The binder, a nanobody, covered a largely helical surface of protein S100-A1-like from the corn snake, Pantherophis guttatus. That surface combined nonpolar helix faces with charged side chains, a neighboring loop and the C-terminal tail. All structures and outcomes here came from computation, not from experiment.

Target sequence: MPRQLERAMEIIINVFHQYSSKGGDKDKLSKKELKELLQKELGLETQKYPEGVDKIMRDLDQNGDGQVSFQEFVNLAVTVLITRNPSFSEET

Starting nanobody: QVQLQESGGGLVQAGGSLRLSCVASGRTDDLDILVWFRQAPGKERKFVAAIILGLTMYAESVKGRFTISRDNAKNTVHLQMNSLKPEDTAVYYCHSRYRFSLDGYWGKGTQVTVSS

Predicted starting complex, target first:
Amino acid sequence: MPRQLERAMEIIINVFHQYSSKGGDKDKLSKKELKELLQKELGLETQKYPEGVDKIMRDLDQNGDGQVSFQEFVNLAVTVLITRNPSFSEET
Amino acid sequence: QVQLQESGGGLVQAGGSLRLSCVASGRTDDLDILVWFRQAPGKERKFVAAIILGLTMYAESVKGRFTISRDNAKNTVHLQMNSLKPEDTAVYYCHSRYRFSLDGYWGKGTQVTVSS
Repeated sequence: MPRQLERAMEIIINVFHQYSSKGGDKDKLSKKELKELLQKELGLETQKYPEGVDKIMRDLDQNGDGQVSFQEFVNLAVTVLITRNPSFSEET
Repeated sequence: QVQLQESGGGLVQAGGSLRLSCVASGRTDDLDILVWFRQAPGKERKFVAAIILGLTMYAESVKGRFTISRDNAKNTVHLQMNSLKPEDTAVYYCHSRYRFSLDGYWGKGTQVTVSS
């Protein structure tokens, strides 16, 4: 039986691949796939400010190929999770 | 250094509206994460809404009633609160930080009181 953290990471990988496998490079997210993932799985609203997804793509896409790797996606996901949880905010 | 100052709180009847503002001053470039939290008396501080890298997110309890927005020209974040309910009564705090930092900045809060 995998350890709890290993199971959590496998879930993250599976969710990533549900969206990345829809077309193109099956191990990376296109802009469309990233937008769908962020909206459906992380609850981020993308319709009112569509330039936000463009900014995220530019910031995450290190090699300029228009796609987001699993590593880059995880960095974004962590940012979203920390933002929602006040326990990660510095206290005096 | 960044300083945050909230304003726009007050007393309002249920069903009413308020618009909160948070003005940032100091080193405000690259503040990519802007958040409203609220804290009711005797309760823990709770997430309300955020702008994260240009995208928005809302707590389920306020979705459809509250709208977060940003005016970059004035370094100001707004929270438009409509259809207010007594359970929205709280001190509302503005919070911001840079994308890759756990260090953040807090305002002093503004009281919102919704009477039945």

Residues are numbered sequentially along each chain, not by an antibody scheme. Initially, the binder's CDR2 loop lay against the target's Leu44 to Ile56 stretch and Val80, CDR1 met target Thr79 and Thr83, and CDR3 reached target Asp59, Ile82 and Ser89. Each trial altered the incumbent, the best design so far, and every substitution named is in the binder.

## Trial 1

According to the model, p.Leu55His with p.Asp103Glu likely diminished binding severely. Binder Leu55 had nestled among target Leu44, Thr46, Gly52, Val53 and Ile56, whereas binder Asp103 had no stable partner. The variant could not be placed reliably. A polar ring in that greasy recess was the likelier culprit, though the pairing prevented proof.

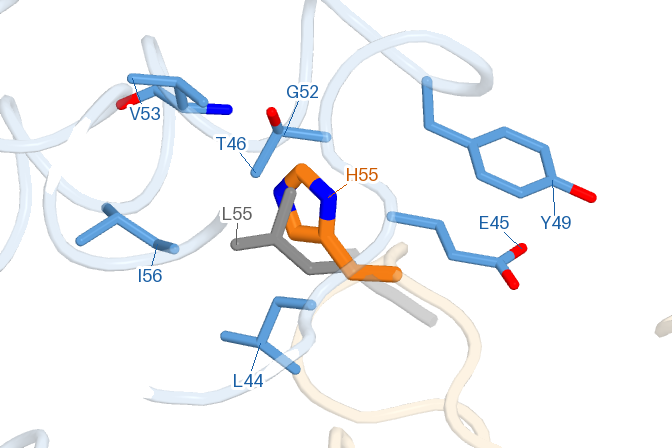
p.Leu55His near target Leu44, Val53 and Ile56, with the old side chain gray, the new one orange and target residues blue. Throughout, dashed lines are the polar contacts of just the one model drawn; the discussion ignores those that don't recur across predictions.

## Trial 2

The pair p.Asp32Trp and p.Arg97Gln was flagged for a possible affinity loss. In CDR1, tryptophan lay against target Lys55, which aspartate had only grazed. In CDR3, glutamine gave up most of arginine's contact with target Ile82. Either the shorter reach at 97 or the missing negative charge near the lysine could have been responsible.

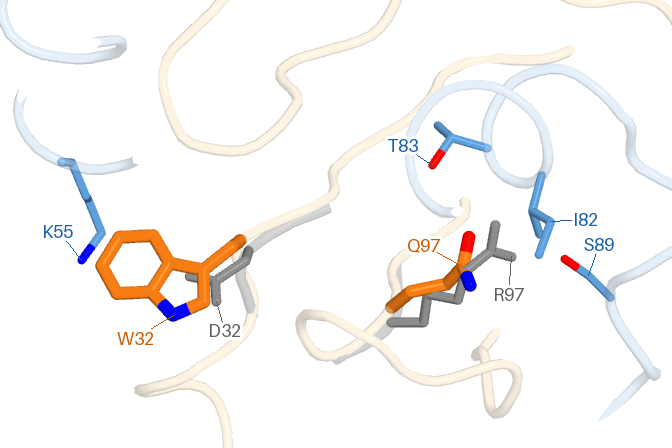
p.Asp32Trp and p.Arg97Gln with target Lys55, Ile82 and Ser89.

## Trial 3

The modelled interface after p.Met57Ser was plausibly about as stable as before. Methionine in CDR2 had leaned on target Leu44, Val80 and Arg84, while serine hydrogen-bonded to that arginine. A polar bond apparently offset the lost packing, and the starting design remained the incumbent.

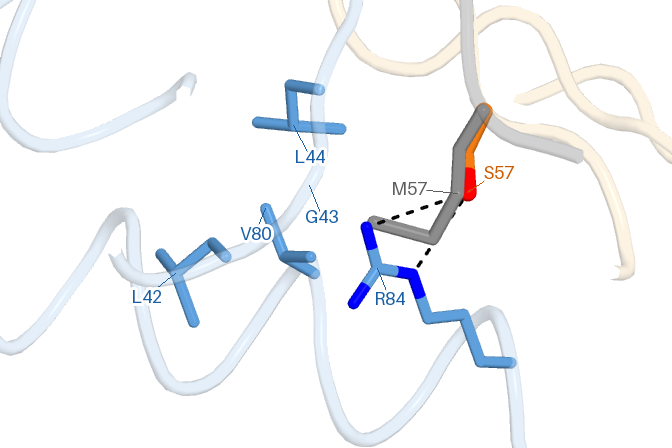
p.Met57Ser with target Leu44, Val80 and Arg84.

## Trial 4

For p.Leu102Val, the predicted effect on binding was essentially null. The shorter CDR3 side chain left target Ile82 and merely brushed target Phe88 and Ser89, suggesting that leucine's contact had mattered little. Valine was not retained.

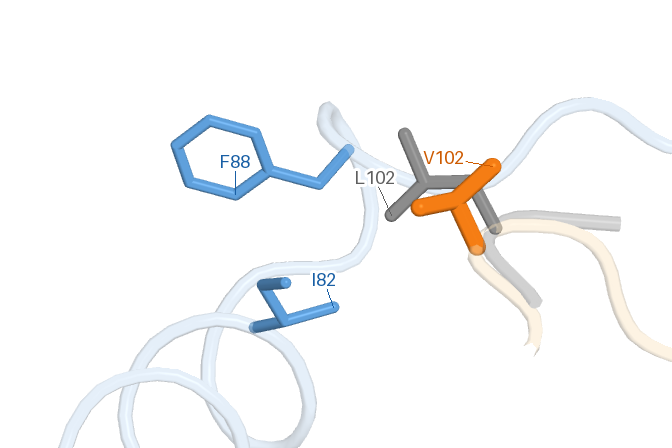
p.Leu102Val with target Ile82 and Phe88.

## Trial 5

The computed effect of p.Thr56Leu with p.Met57Ser on binding was positive, and this design became the incumbent. Binder Ser57 again bonded to target Arg84. Binder Leu56 kept threonine's backbone hydrogen bond to target Glu45 but no longer rested on target Tyr49. Since serine alone had been neutral, leucine probably made the difference, by itself or in concert, although the contacts did not show how.

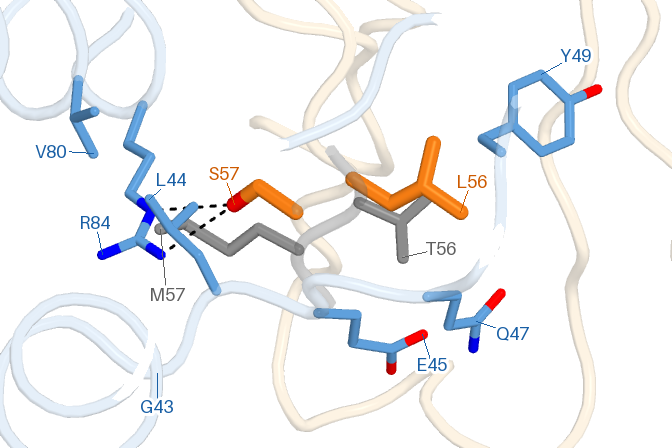
p.Thr56Leu and p.Met57Ser with target Glu45, Tyr49 and Arg84.

## Trial 6

Our calculations indicated that p.Ile33Tyr with p.Ile52Thr strongly disfavored complex formation. Both binder isoleucines had touched target Thr83, and the one at 52 also covered target Val80. No dependable arrangement emerged afterwards. Tyrosine may have crowded the helix, or threonine may have been too small and polar to cover it.

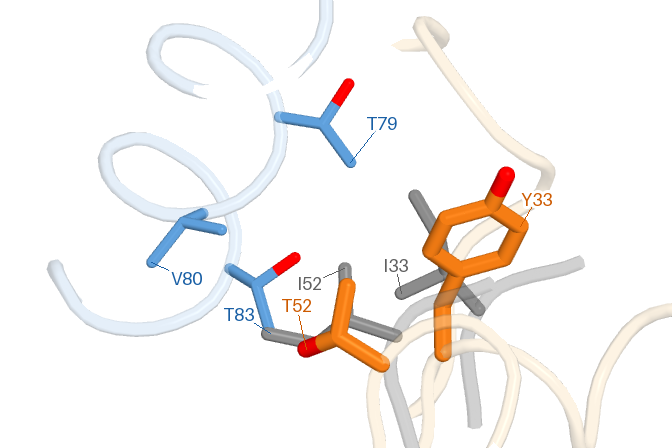
p.Ile33Tyr and p.Ile52Thr with target Thr79, Val80 and Thr83.

## Trial 7

In the model, p.Ile33Leu with p.Leu53Pro likely had little effect on binding. Binder residue 33 shifted from target Thr83 to Thr79, and proline largely withdrew from target Ile56. New hydrogen bonding between the binder's Gly54 backbone and target Gln47 perhaps compensated. The incumbent stayed.

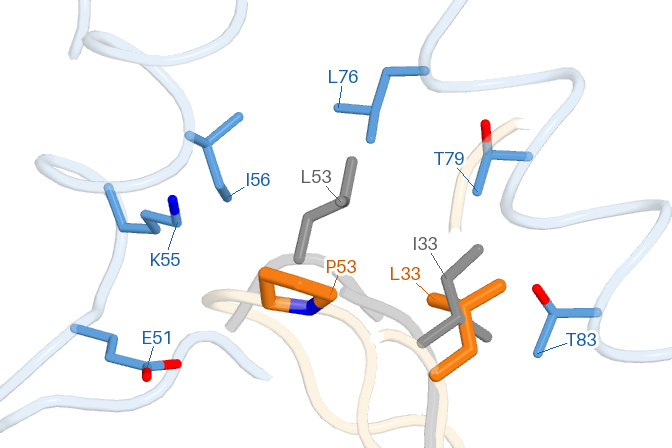
p.Ile33Leu and p.Leu53Pro with target Ile56, Thr79 and Thr83.

## Trial 8

The pair p.Leu53Phe and p.Phe100Trp was flagged for a possible affinity gain and was carried forward. Binder Phe53 kept leucine's contact with target Ile56 and extended to target Leu76 and Thr79. In CDR3, tryptophan exchanged phenylalanine's contact with target Asn75 for target Leu60 and Thr79. Larger rings plausibly filled the nonpolar space between the helices, but this trial could not divide the credit.

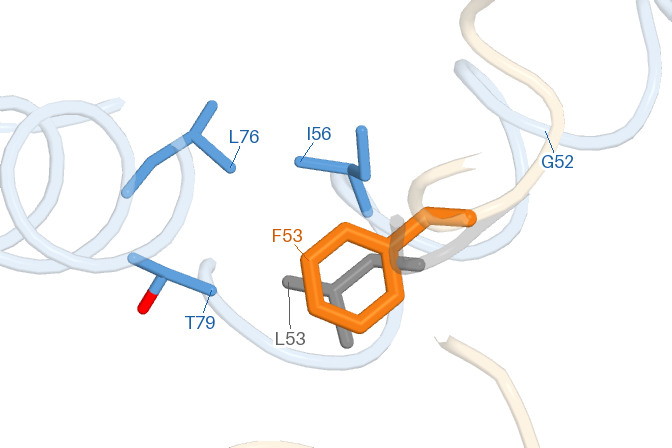
p.Leu53Phe with target Ile56, Leu76 and Thr79.

## Trial 9

After p.Ala50Trp and p.Leu56Phe, the predicted interface was plausibly far less stable. Binder Ala50 had just reached target Thr83, while binder Leu56 had bonded to target Glu45 and lain along target Lys48 and Tyr49. The model found no trustworthy complex, perhaps because the added bulk kept CDR2 from settling.

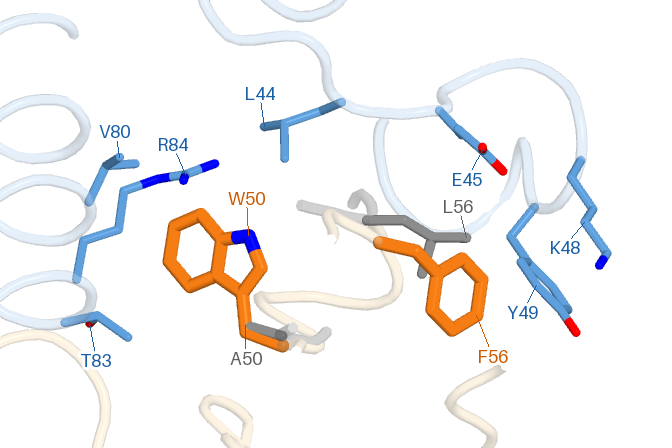
p.Ala50Trp and p.Leu56Phe with target Glu45, Tyr49 and Thr83.

## Trial 10

The computed effect of p.Leu55Ile on binding was highly unfavorable. Isoleucine still touched target Leu44 and Thr46 and added target Glu45, Gly52 and Val53, but it lost target Ile56. These isomers differ in where they branch, so the recess apparently demanded leucine's shape as well as its hydrophobicity. That reading also fitted the earlier histidine result.

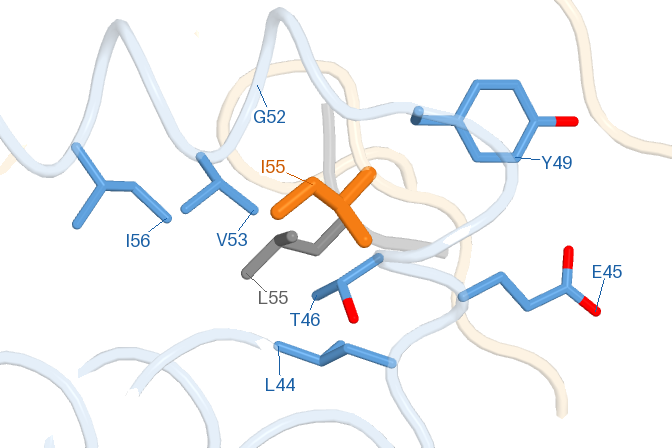
p.Leu55Ile with target Leu44, Thr46, Val53 and Ile56.

## Trial 11

Together, p.Ile52Trp and p.Leu56Val had a strongly negative predicted effect on binding. The incumbent had held target Val80 and Thr83 through residue 52 and the target's Glu45 loop through residue 56, but the variant's position was too uncertain to interpret. An oversized indole could have disturbed CDR2, as could valine's branching close to the backbone.

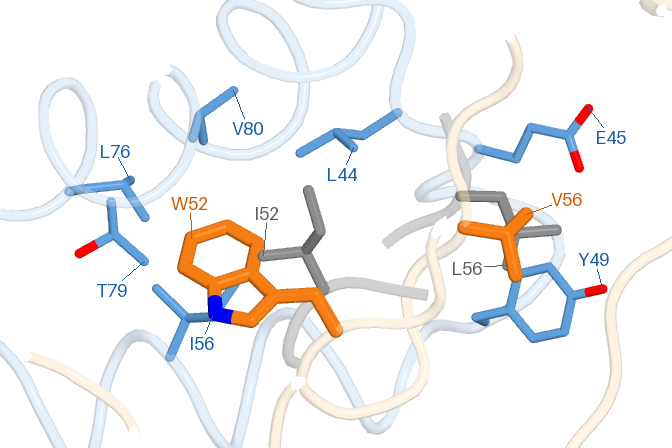
p.Ile52Trp and p.Leu56Val with target Glu45, Tyr49 and Val80.

## Trial 12

By our calculations, p.Ser57Gly with p.Gly104His disfavored complex formation. Glycine removed the hydrogen bond to target Arg84. Histidine in CDR3 met target Ser89, where the former glycine had only skimmed the tail, and binder Arg97 switched its hydrogen bond from target Thr83 to Ser89. Position 57 may have needed either methionine's packing or serine's hydroxyl, though histidine could also have been at fault.

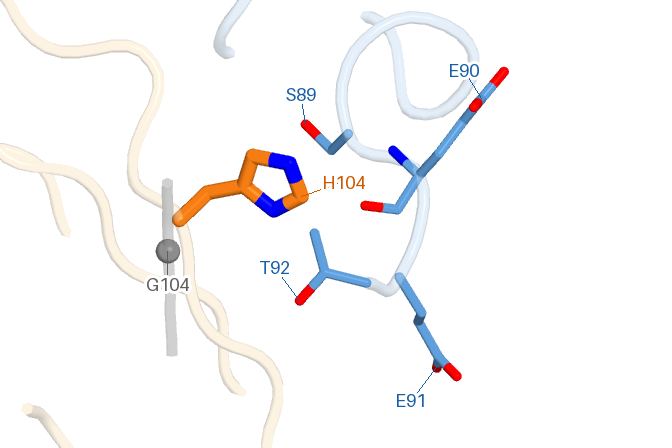
p.Gly104His with target Ser89, Glu90 and Thr92.

## Trial 13

The model suggested that p.Leu56Lys with p.Arg99His likely diminished binding greatly. Lysine kept the backbone bond to target Glu45 and hydrogen-bonded to target Tyr49, but left target Lys48, perhaps repelled by its charge. Histidine in CDR3 forfeited arginine's salt bridge to target Asp59. Binder Leu55 also slipped off target Ile56, echoing the isoleucine variant.

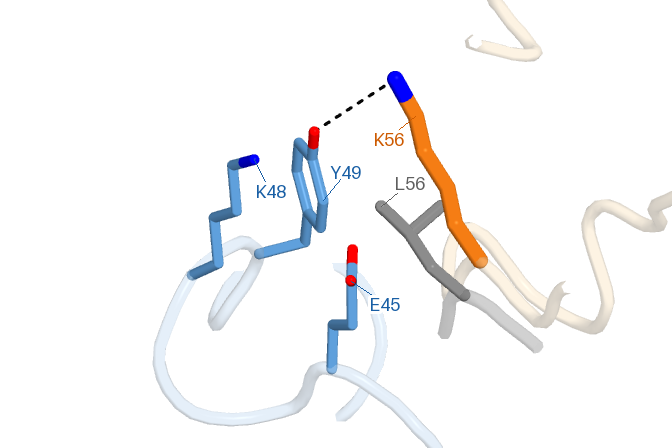
p.Leu56Lys with target Glu45, Lys48 and Tyr49.

## Trial 14

The pair p.Arg99Gly and p.Trp100Phe was flagged for a possible affinity gain and became the incumbent. Glycine also surrendered the salt bridge to target Asp59, so that bond was evidently dispensable. Phenylalanine retained tryptophan's contacts with target Leu60 and Thr79 and added target Asn75 and Leu76. Glycine's flexibility may have let the neighboring ring seat more fully.

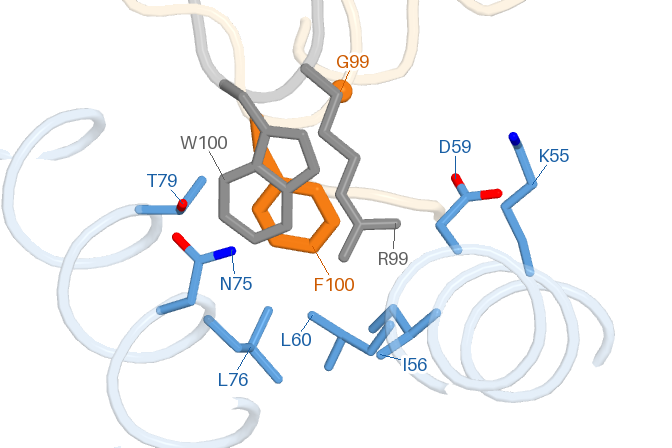
p.Arg99Gly and p.Trp100Phe with target Asp59, Leu60, Asn75 and Leu76.

## Trial 15

With p.Ile52Phe and p.Gly99Thr, the modelled interface was plausibly much less stable. Binder Phe52 kept target Val80, left target Thr83 and spread onto target Ile56, Leu76 and Thr79, while binder Phe100 lost its hold on that leucine. Threonine lacked even glycine's faint contact with target Thr79. The rings may have competed for space, or threonine may have stiffened CDR3.

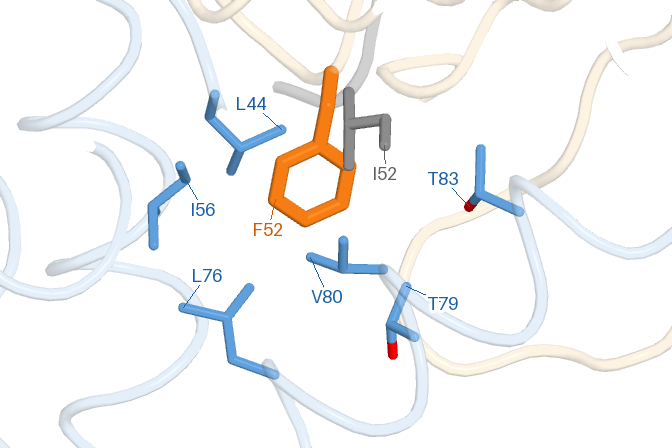
p.Ile52Phe with target Ile56, Leu76, Thr79 and Val80.

## Trial 16

For p.Phe53Gly, the predicted effect on binding was unfavorable. Without the ring, the binder scarcely reached target Ile56 from this position. Binder Phe100 also lost target Leu76, and binder Asp30 lost a salt bridge to target Lys55. Glycine probably left a gap and loosened CDR2, whereas the rigid proline tolerated earlier might have preserved the loop's shape.

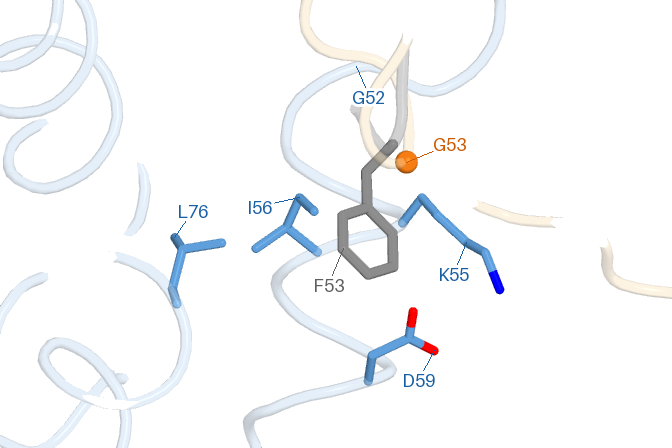
p.Phe53Gly with target Lys55, Ile56 and Leu76.

## Trial 17

The computed effect of p.Arg97Lys with p.Asp103Pro on binding was negative. Lysine preserved the charge but lost arginine's hydrogen bond to target Thr83. Neither residue at 103 engaged the target consistently. As with glutamine earlier, the result hinted that arginine's long, bond-donating side chain mattered, although proline could have distorted CDR3.

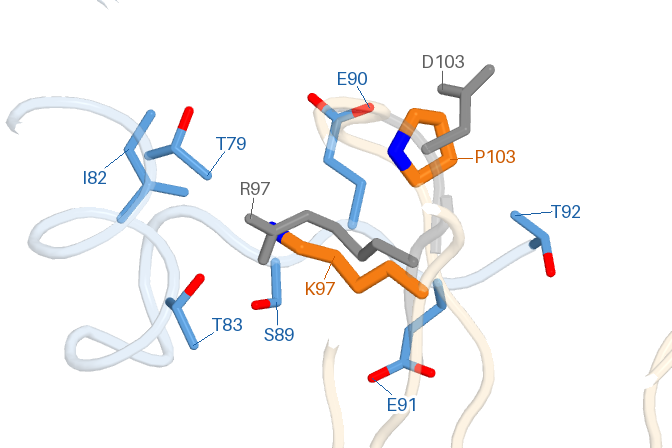
p.Arg97Lys and p.Asp103Pro with target Ile82 and Thr83.

## Trial 18

Our calculations indicated that p.Phe100Trp favored complex formation, and it was kept. Tryptophan preserved phenylalanine's contacts with target Leu60, Asn75, Leu76 and Thr79, and added packing and a hydrogen bond to target Asp59. An indole can cover nonpolar surface while donating a bond through its nitrogen, which plausibly explained the gain. In hindsight, the improvement in trial 14 probably came from glycine at 99.

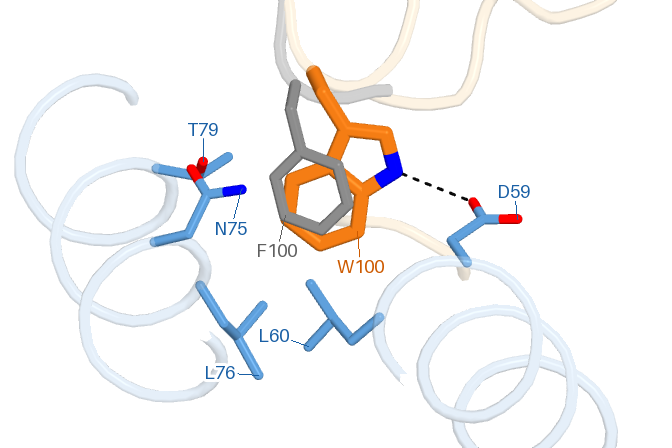
p.Phe100Trp with target Asp59, Leu60, Asn75, Leu76 and Thr79.

## What the target wanted

That last incumbent was the best design overall, with a confidently modelled interface and far better predicted binding than the start. It carried p.Leu53Phe, p.Thr56Leu, p.Met57Ser, p.Arg99Gly and p.Phe100Trp.

Final nanobody: QVQLQESGGGLVQAGGSLRLSCVASGRTDDLDILVWFRQAPGKERKFVAAIIFGLLSYAESVKGRFTISRDNAKNTVHLQMNSLKPEDTAVYYCHSRYGWSLDGYWGKGTQVTVSS

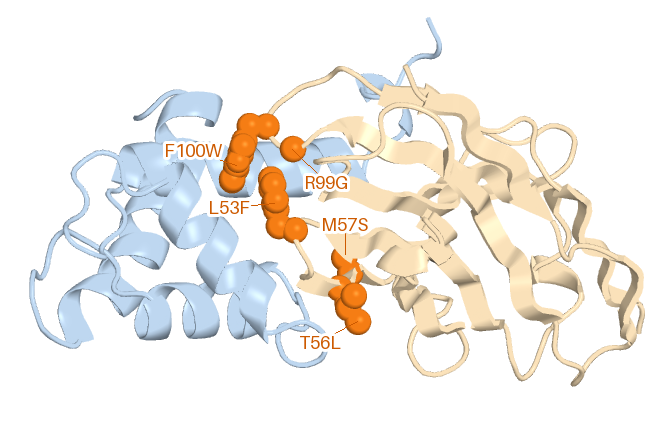
The final complex, with the target pale blue, the binder pale orange and side chains that differ from the start as orange spheres.

The predictions favored a closely fitted, nonpolar CDR2: binder Leu55 between target Leu44 and Ile56, Phe53 against that same isoleucine, Ile52 over target Val80 and Thr83, and Leu56 along the target's Glu45 loop. In CDR3, they favored a flexible Gly99 beside Trp100, which covered target Leu60 and Leu76 and bonded to target Asp59. Polar support came from binder Ser57 at target Arg84 and binder Arg97 at target Thr83.

The clearest changes to avoid, on these predictions, were isoleucine at binder position 55 and glycine at 53. Smaller or aromatic residues at 52, replacing Leu56 or Arg97, and glycine at 57 also fared poorly, though only in paired substitutions. Throughout, a side chain's fit appeared to matter more than how much of the target it touched.